# Designing a minibinder for a branched-chain amino-acid aminotransferase

The target is a branched-chain amino-acid aminotransferase from Gammaproteobacteria.

Target sequence: MTTKKADYIWFNGEMVRWEDAKVHVMSHALHYGTSVFEGIRCYDSHKGPVVFRHREHMQRLHDSAKIYRFPVSQSIDELMEACRDVIRKNNLTSAYIRPLISSVMLAWA

Starting binder: NAVRYRRYRVVGGEGMTLEEIKDYLRENASDPDDVVAAFEELAESISDDMSYEDVEEAIFKTLVERKLDLDPALYDRVDEEDDQ

Modelled complex:
Amino acid sequence: MTTKKADYIWFNGEMVRWEDAKVHVMSHALHYGTSVFEGIRCYDSHKGPVVFRHREHMQRLHDSAKIYRFPVSQSIDELMEACRDVIRKNNLTSAYIRPLISSVMLAWA
Amino acid sequence: NAVRYRRYRVVGGEGMTLEEIKDYLRENASDPDDVVAAFEELAESISDDMSYEDVEEAIFKTLVERKLDLDPALYDRVDEEDDQ
Repeated sequence: MTTKKADYIWFNGEMVRWEDAKVHVMSHALHYGTSVFEGIRCYDSHKGPVVFRHREHMQRLHDSAKIYRFPVSQSIDELMEACRDVIRKNNLTSAYIRPLISSVMLAWA
Repeated sequence: NAVRYRRYRVVGGEGMTLEEIKDYLRENASDPDDVVAAFEELAESISDDMSYEDVEEAIFKTLVERKLDLDPALYDRVDEEDDQ
């Protein structure tokens, strides 16, 4: 099965090209398997693309990050708009979107 | 006064059975036989132990695929049509 990759990814507040969205090898998630995520579906409706229970999913994602004390600088509204921007920038009408929040391990000198 | 929309909206901890959904559609949809057939195709994938959210989304997806009215409380539009 071939999965179409998105041309653009929302990454730390910016829309970047798929190949430019990289994490450092010392990232916490790579070493300890820690992240929180949601599964959000966009459907191609007769009124255009619609996201099922969009706010509820983003609220749950934000709450999950709080439980694990992962810092999130974006509001729920900003996260929702980021999802809309991903769908628009990639010219999608239906999609499965996997927003992900993880901690970052910074190396001390 | 869209009583059927509010009474049918799925919130809280209990799911609806497939038969309850089909009965509602038989009574309220403008083309119920096509919609019921679509839900029957989903019957194999819907079980009594599915979460309420999973059943609610399966219904939503089916309504989208059949171009039926959607409850606006359940979704967010990606694009707005300012000229409508």

However plausible they look, all structures and binding effects described here are computed predictions, not measurements.

1. Modeling suggests that, upon L68→R, the binder loses much of its affinity. In the parent, the best design so far, L68 lies in a loop and only grazes target H46. The mutant cannot be placed reliably on the target, so its contacts are unknown. A long, charged side chain may suit this edge poorly. The parent stays.

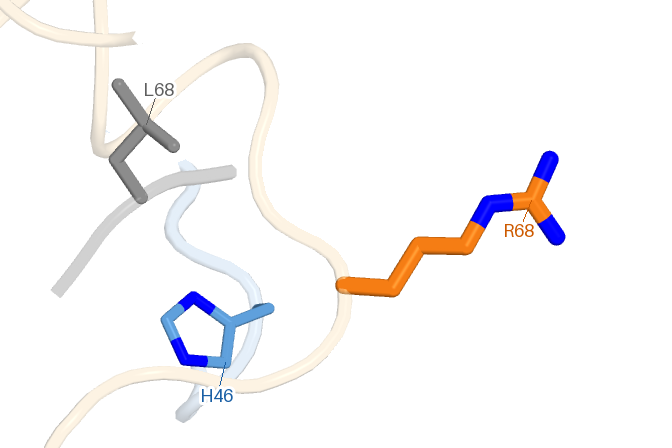
L68→R near target H46, overlaid on the parent's pose, with the old side chain gray, the new one orange and target residues blue. In every panel, a dashed line is a polar contact in that particular model; some don't hold up in repeat predictions, and the text doesn't count them.

2. I'd call E57→D a heavy loser for predicted binding. From the binder's third helix, E57 hydrogen-bonds to target Y43 and rests against Y43 and F52. The shorter D57 meets target R41 instead, and the binder shifts. Binder Y24 and L74 pick up target F52, but binder F60 leaves target V50, and the salt bridges from binder E53 and E56 to target R60 and R53 break. Keeping the charge is evidently not enough, and the mutation is dropped.

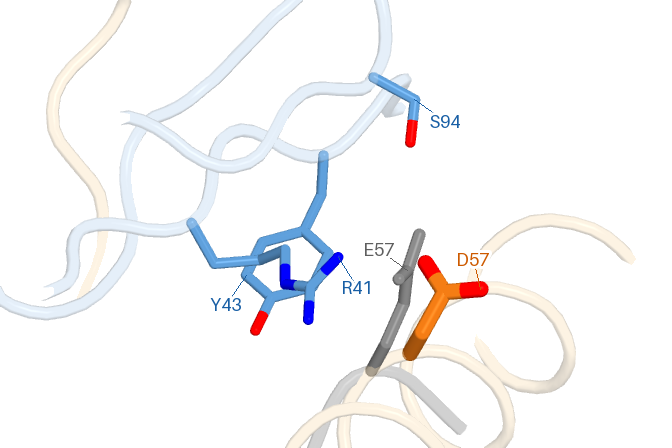
E57→D with target R41, Y43 and S94, the old binder overlaid on the new pose.

3. Evaluating L68→Y suggests essentially unchanged binding. Tyrosine brushes target H46 just as leucine does, while the pose shifts and binder E56 settles against target R53. The position therefore seems to have room for a bulky neutral residue, without rewarding it. L68 is kept.

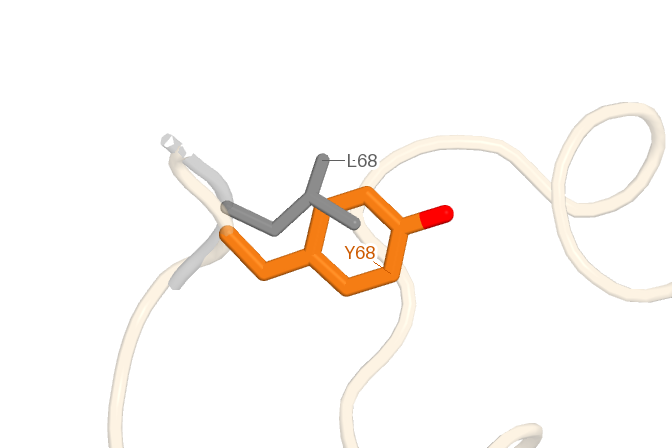
Close-up of L68→Y.

4. With E57→I, the modeled binder loses a great deal of affinity. Like aspartate, isoleucine touches target R41 and gives up Y43 and F52. Its branched hydrocarbon side chain cannot hydrogen-bond to the tyrosine. Together, the two substitutions suggest that this site needs both the reach and the polar tip of glutamate, so E57 stays.

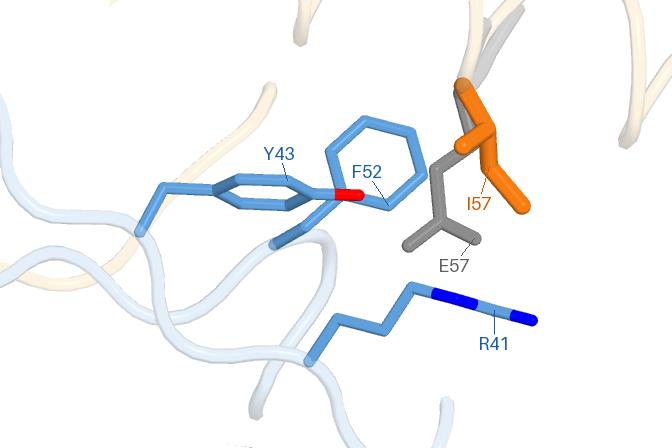
E57→I with target R41, Y43 and F52.

5. I'd call E57→M, L70→S and L74→Y together a major setback for predicted binding. No dependable pose emerges. In the parent, binder loop residue L70 skims target S45, and L74 makes a backbone hydrogen bond with target R53. Methionine has length but lacks glutamate's carboxylate, which fits the earlier results at 57, although either loop mutation could share the blame. None is kept.

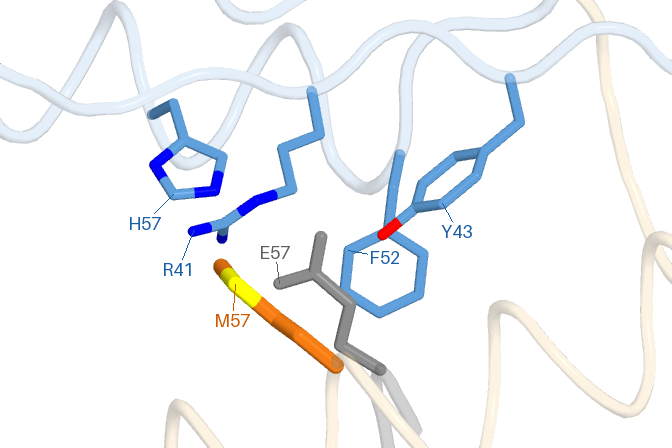
E57→M overlaid on the parent's pose, with target R41, Y43, F52 and H57.

6. The calculation for L70→P points to better binding. Leucine's faint touch on target S45 disappears, proline makes no lasting contact, and binder V64 comes away from target Y43. The contacts thus do not explain the gain. Proline restricts the backbone, so it may steady the loop leading to the binder strand that pairs with the target. This mutant becomes the parent.

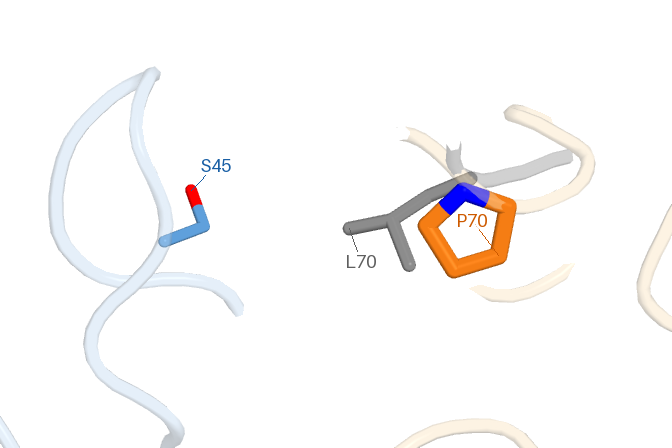
L70→P beside target S45.

7. Modeling suggests that, upon Q84→M, the binder retains about the same affinity. This is the binder's last residue, and neither side chain holds on to the target. A hydrophobic group presumably gains little without a surface to settle against. Q84 remains.

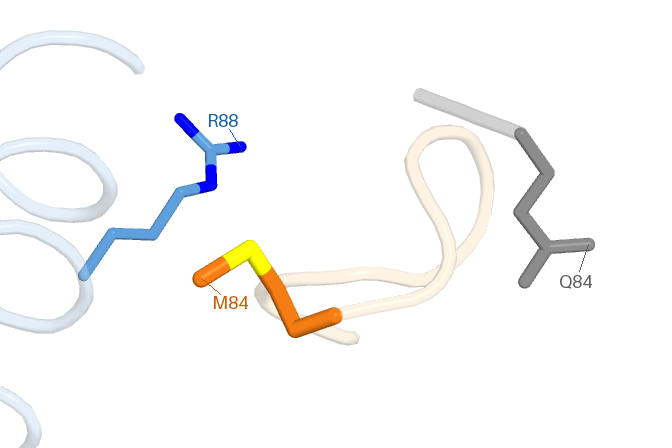
Q84→M near target R88, the old binder overlaid on the new pose.

8. I'd call the combination of A2→P, E56→T and D79→Y a winner for predicted binding. Binder position 2 stays clear of the target. In the third helix, T56 keeps glutamate's contact with target F52 but loses its salt bridge to target R53, which binder E53 takes over. In the final loop, D79 hardly reaches target P49 and R88, whereas Y79 lies against both. An aromatic ring suits a proline ring and the long side chain of arginine, but no mutation is isolated here. All three enter the parent.

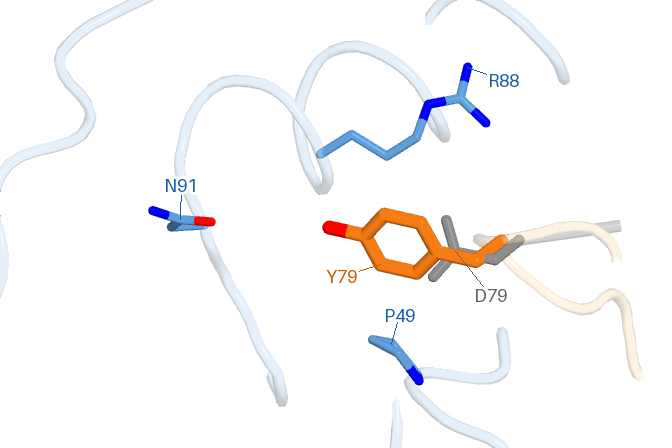
D79→Y with target P49, R88 and N91.

9. Evaluating K22→A suggests poorer binding. This position in the binder's first helix has no stable target contact before or after. Elsewhere, binder D69 loses touch with target H46. Any effect is probably indirect, perhaps through the binder's fold or charge, and the contacts leave the cause open. K22 is kept.

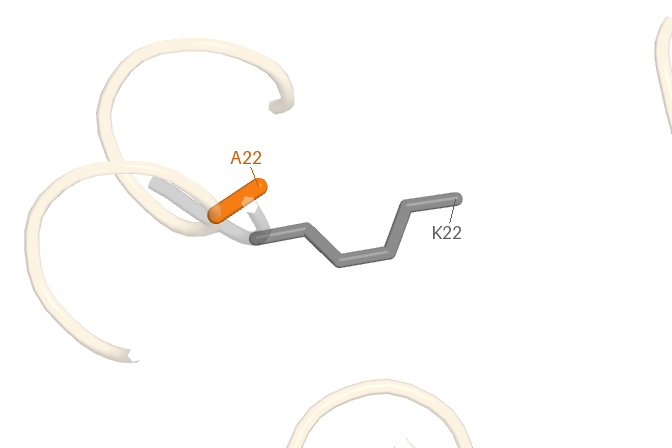
Close-up of K22→A.

10. Upon D34→E, M50→E and Q84→M, the modeled affinity falls steeply. None of these binder positions engages the target in either form. Binder D69 again leaves target H46, and binder R77 no longer sits close to the like charge of target K47. Q84→M is neutral alone, so suspicion falls on the second-helix mutation at 34 and the loop mutation at 50. Replacing methionine with a charge might disturb the fold, but this is untested. The set is discarded.

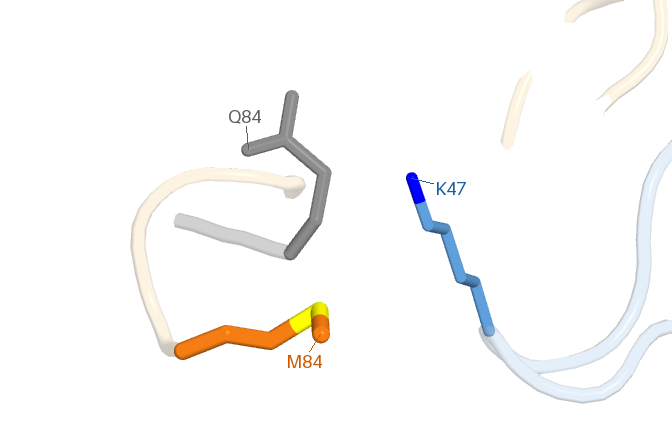
Q84→M with target K47, the old binder overlaid on the new pose.

11. I'd call F60→L, K67→Q and V78→D, taken together, a severe loss for predicted binding. The complex cannot be modeled with confidence. In the parent, binder F60 covers target Y43, V50 and F52, while K67 merely grazes target H46. Binder V78 nestles among target P49, R84, I87 and R88, its backbone hydrogen-bonding to P49 and R88. Shrinking the aromatic residue and putting a charge in valine's partly nonpolar niche could each be costly. The parent stands.

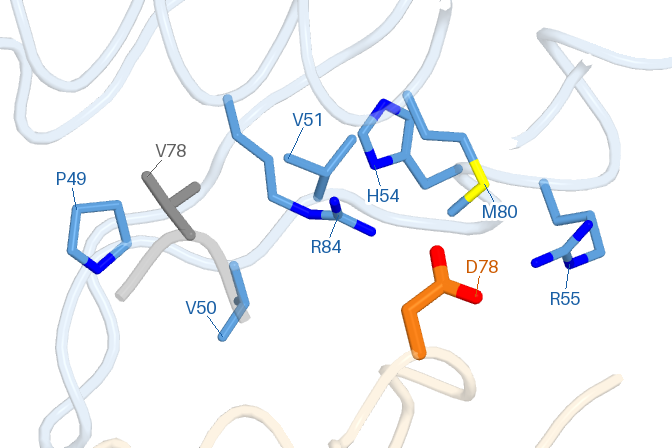
V78→D overlaid on the parent's pose, with target P49, V50, V51, H54, R55, M80 and R84.

12. The calculation for E14→K, G15→L and R66→H points to little change in binding. Binder loop positions 14 and 15 and third-helix position 66 make no persistent target contact, mutated or not. The changes at target H46 and K47 seen in trial 10 recur, so they seem insufficient to explain a loss by themselves. These mutations are not carried forward.

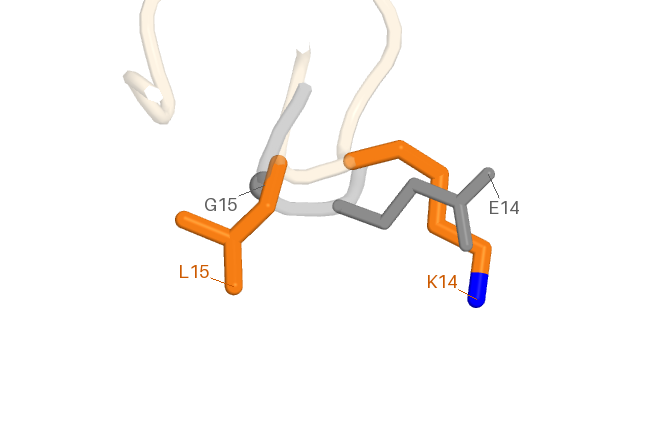
Close-up of E14→K and G15→L.

13. Modeling suggests that, upon F60→M, A73→S and Y79→L, the binder gives up much of its affinity. No trustworthy pose is found. Binder A73 only skims target R53 in the parent, but the other mutations remove the rings lying against target Y43, V50 and F52 and against P49 and R88. Methionine and leucine are hydrophobic, yet offer no flat aromatic face. Their separate effects are unknown, and all three mutations are dropped.

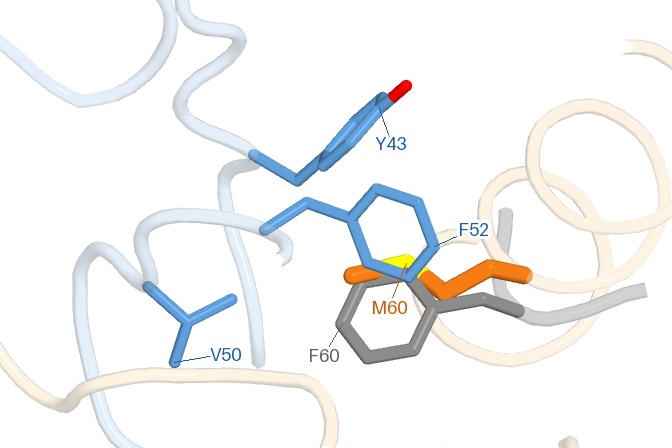
F60→M with target Y43, V50 and F52.

14. I'd call S45→L, T56→E and Y79→D jointly a large step back in predicted binding. Binder position 45, in the second helix, stays off the target. E56 regains its salt bridge to target R53, while D79 keeps only a faint hold on target P49 and R88. The changes at target H46 and K47 appear again. Undoing two mutations from trial 8 supports the value of T56 and Y79, although L45 could also harm the fold. The parent is retained.

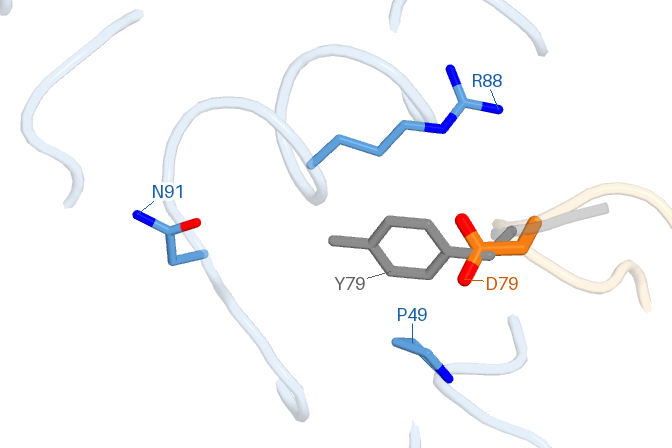
Y79→D with target P49, R88 and N91.

15. Evaluating Y52→T suggests much the same binding. Binder position 52 belongs to the third helix, but neither residue makes a sustained target contact. Even a large aromatic residue on the binding helix can apparently be dispensable when it lies outside the interface. With nothing gained, Y52 stays.

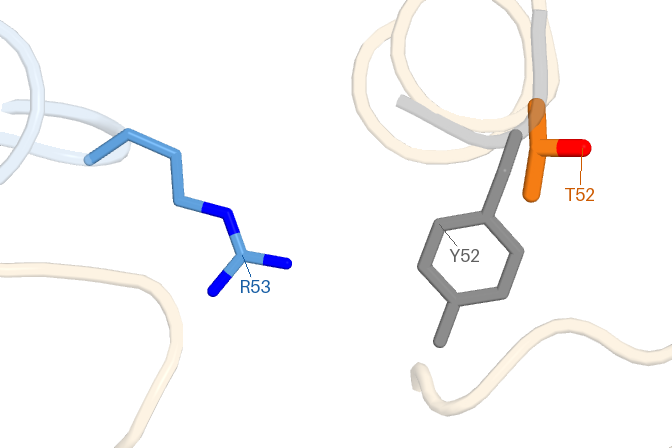
Y52→T near target R53.

16. With F60→I, the binder's predicted affinity drops sharply. Isoleucine still touches target F52 but no longer reaches Y43 or V50. Binder L74 moves against target F52, while binder D69 and D76 lose target H46 and M80, respectively. This trial isolates position 60 and suggests that the patch needs the breadth of a ring as well as hydrophobicity. F60 is kept.

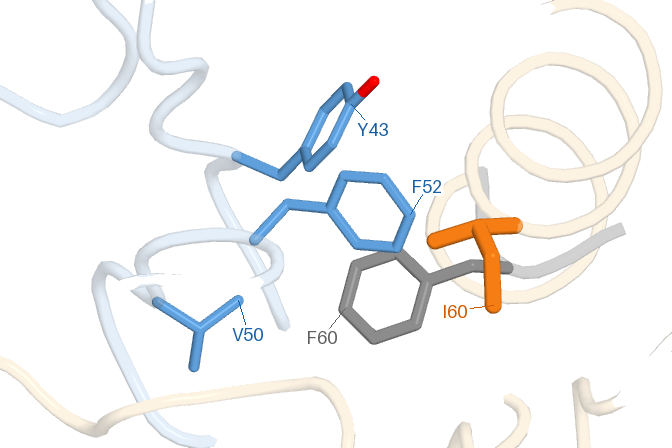
F60→I with target Y43, V50 and F52.

17. I'd call V3→L neutral for predicted binding. Near the binder's N-terminus, neither valine nor the slightly larger leucine forms a lasting target contact, so there is little for this conservative exchange to alter. The parent is unchanged.

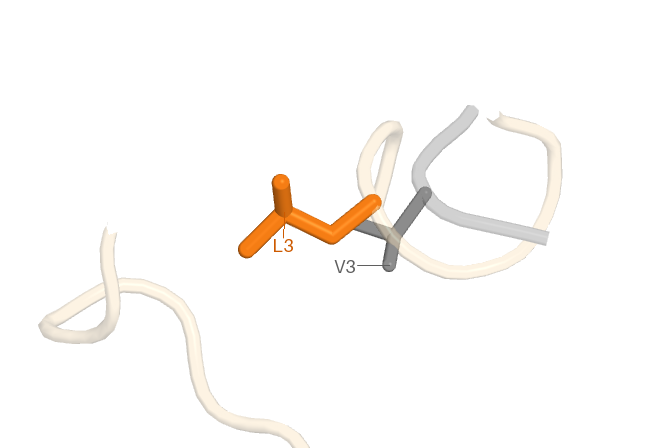
Close-up of V3→L.

The best design is the one from trial 8. It carries A2→P, E56→T, L70→P and D79→Y, and is predicted to bind far better than the starting binder, with a confidently modeled interface.

Final binder: NPVRYRRYRVVGGEGMTLEEIKDYLRENASDPDDVVAAFEELAESISDDMSYEDVTEAIFKTLVERKLDPDPALYDRVYEEDDQ

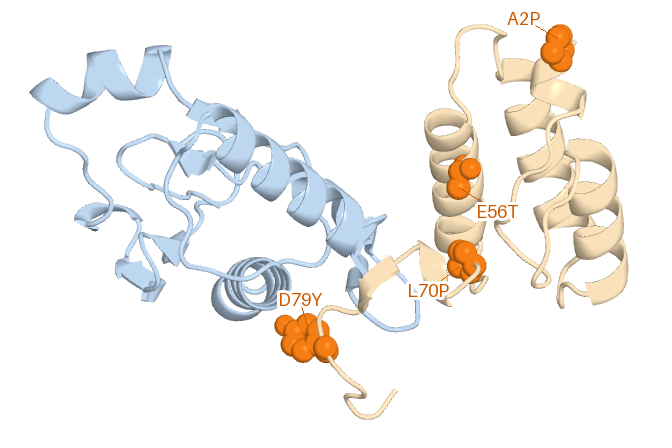
The final complex, with the target pale blue, the binder pale orange and side chains that differ from the start as orange spheres.

For this target, the predictions favor a helix covering the Y43, V50 and F52 patch, with an aromatic ring at binder position 60 and glutamate at 57 to hydrogen-bond to target Y43. Binder T56, K61 and V64 flank this pair, and binder E53 forms a salt bridge with target R53.

The favored design also runs binder residues 74–78 along the target, making backbone hydrogen bonds to R53, V51 and P49. Binder D76 supplies an acidic partner for target H54 and R84, and V78 a small nonpolar group beside target P49 and I87, though neither is tested alone. Proline is favored at binder position 70. Tyrosine at 79, against target P49 and R88, is supported only in combination with other mutations.

The predictions argue against shortening E57 or making it nonpolar, replacing F60 with an aliphatic residue, and placing arginine at binder position 68. They also counsel care away from the interface, where some mutations are neutral but others, such as K22→A, weaken modeled binding.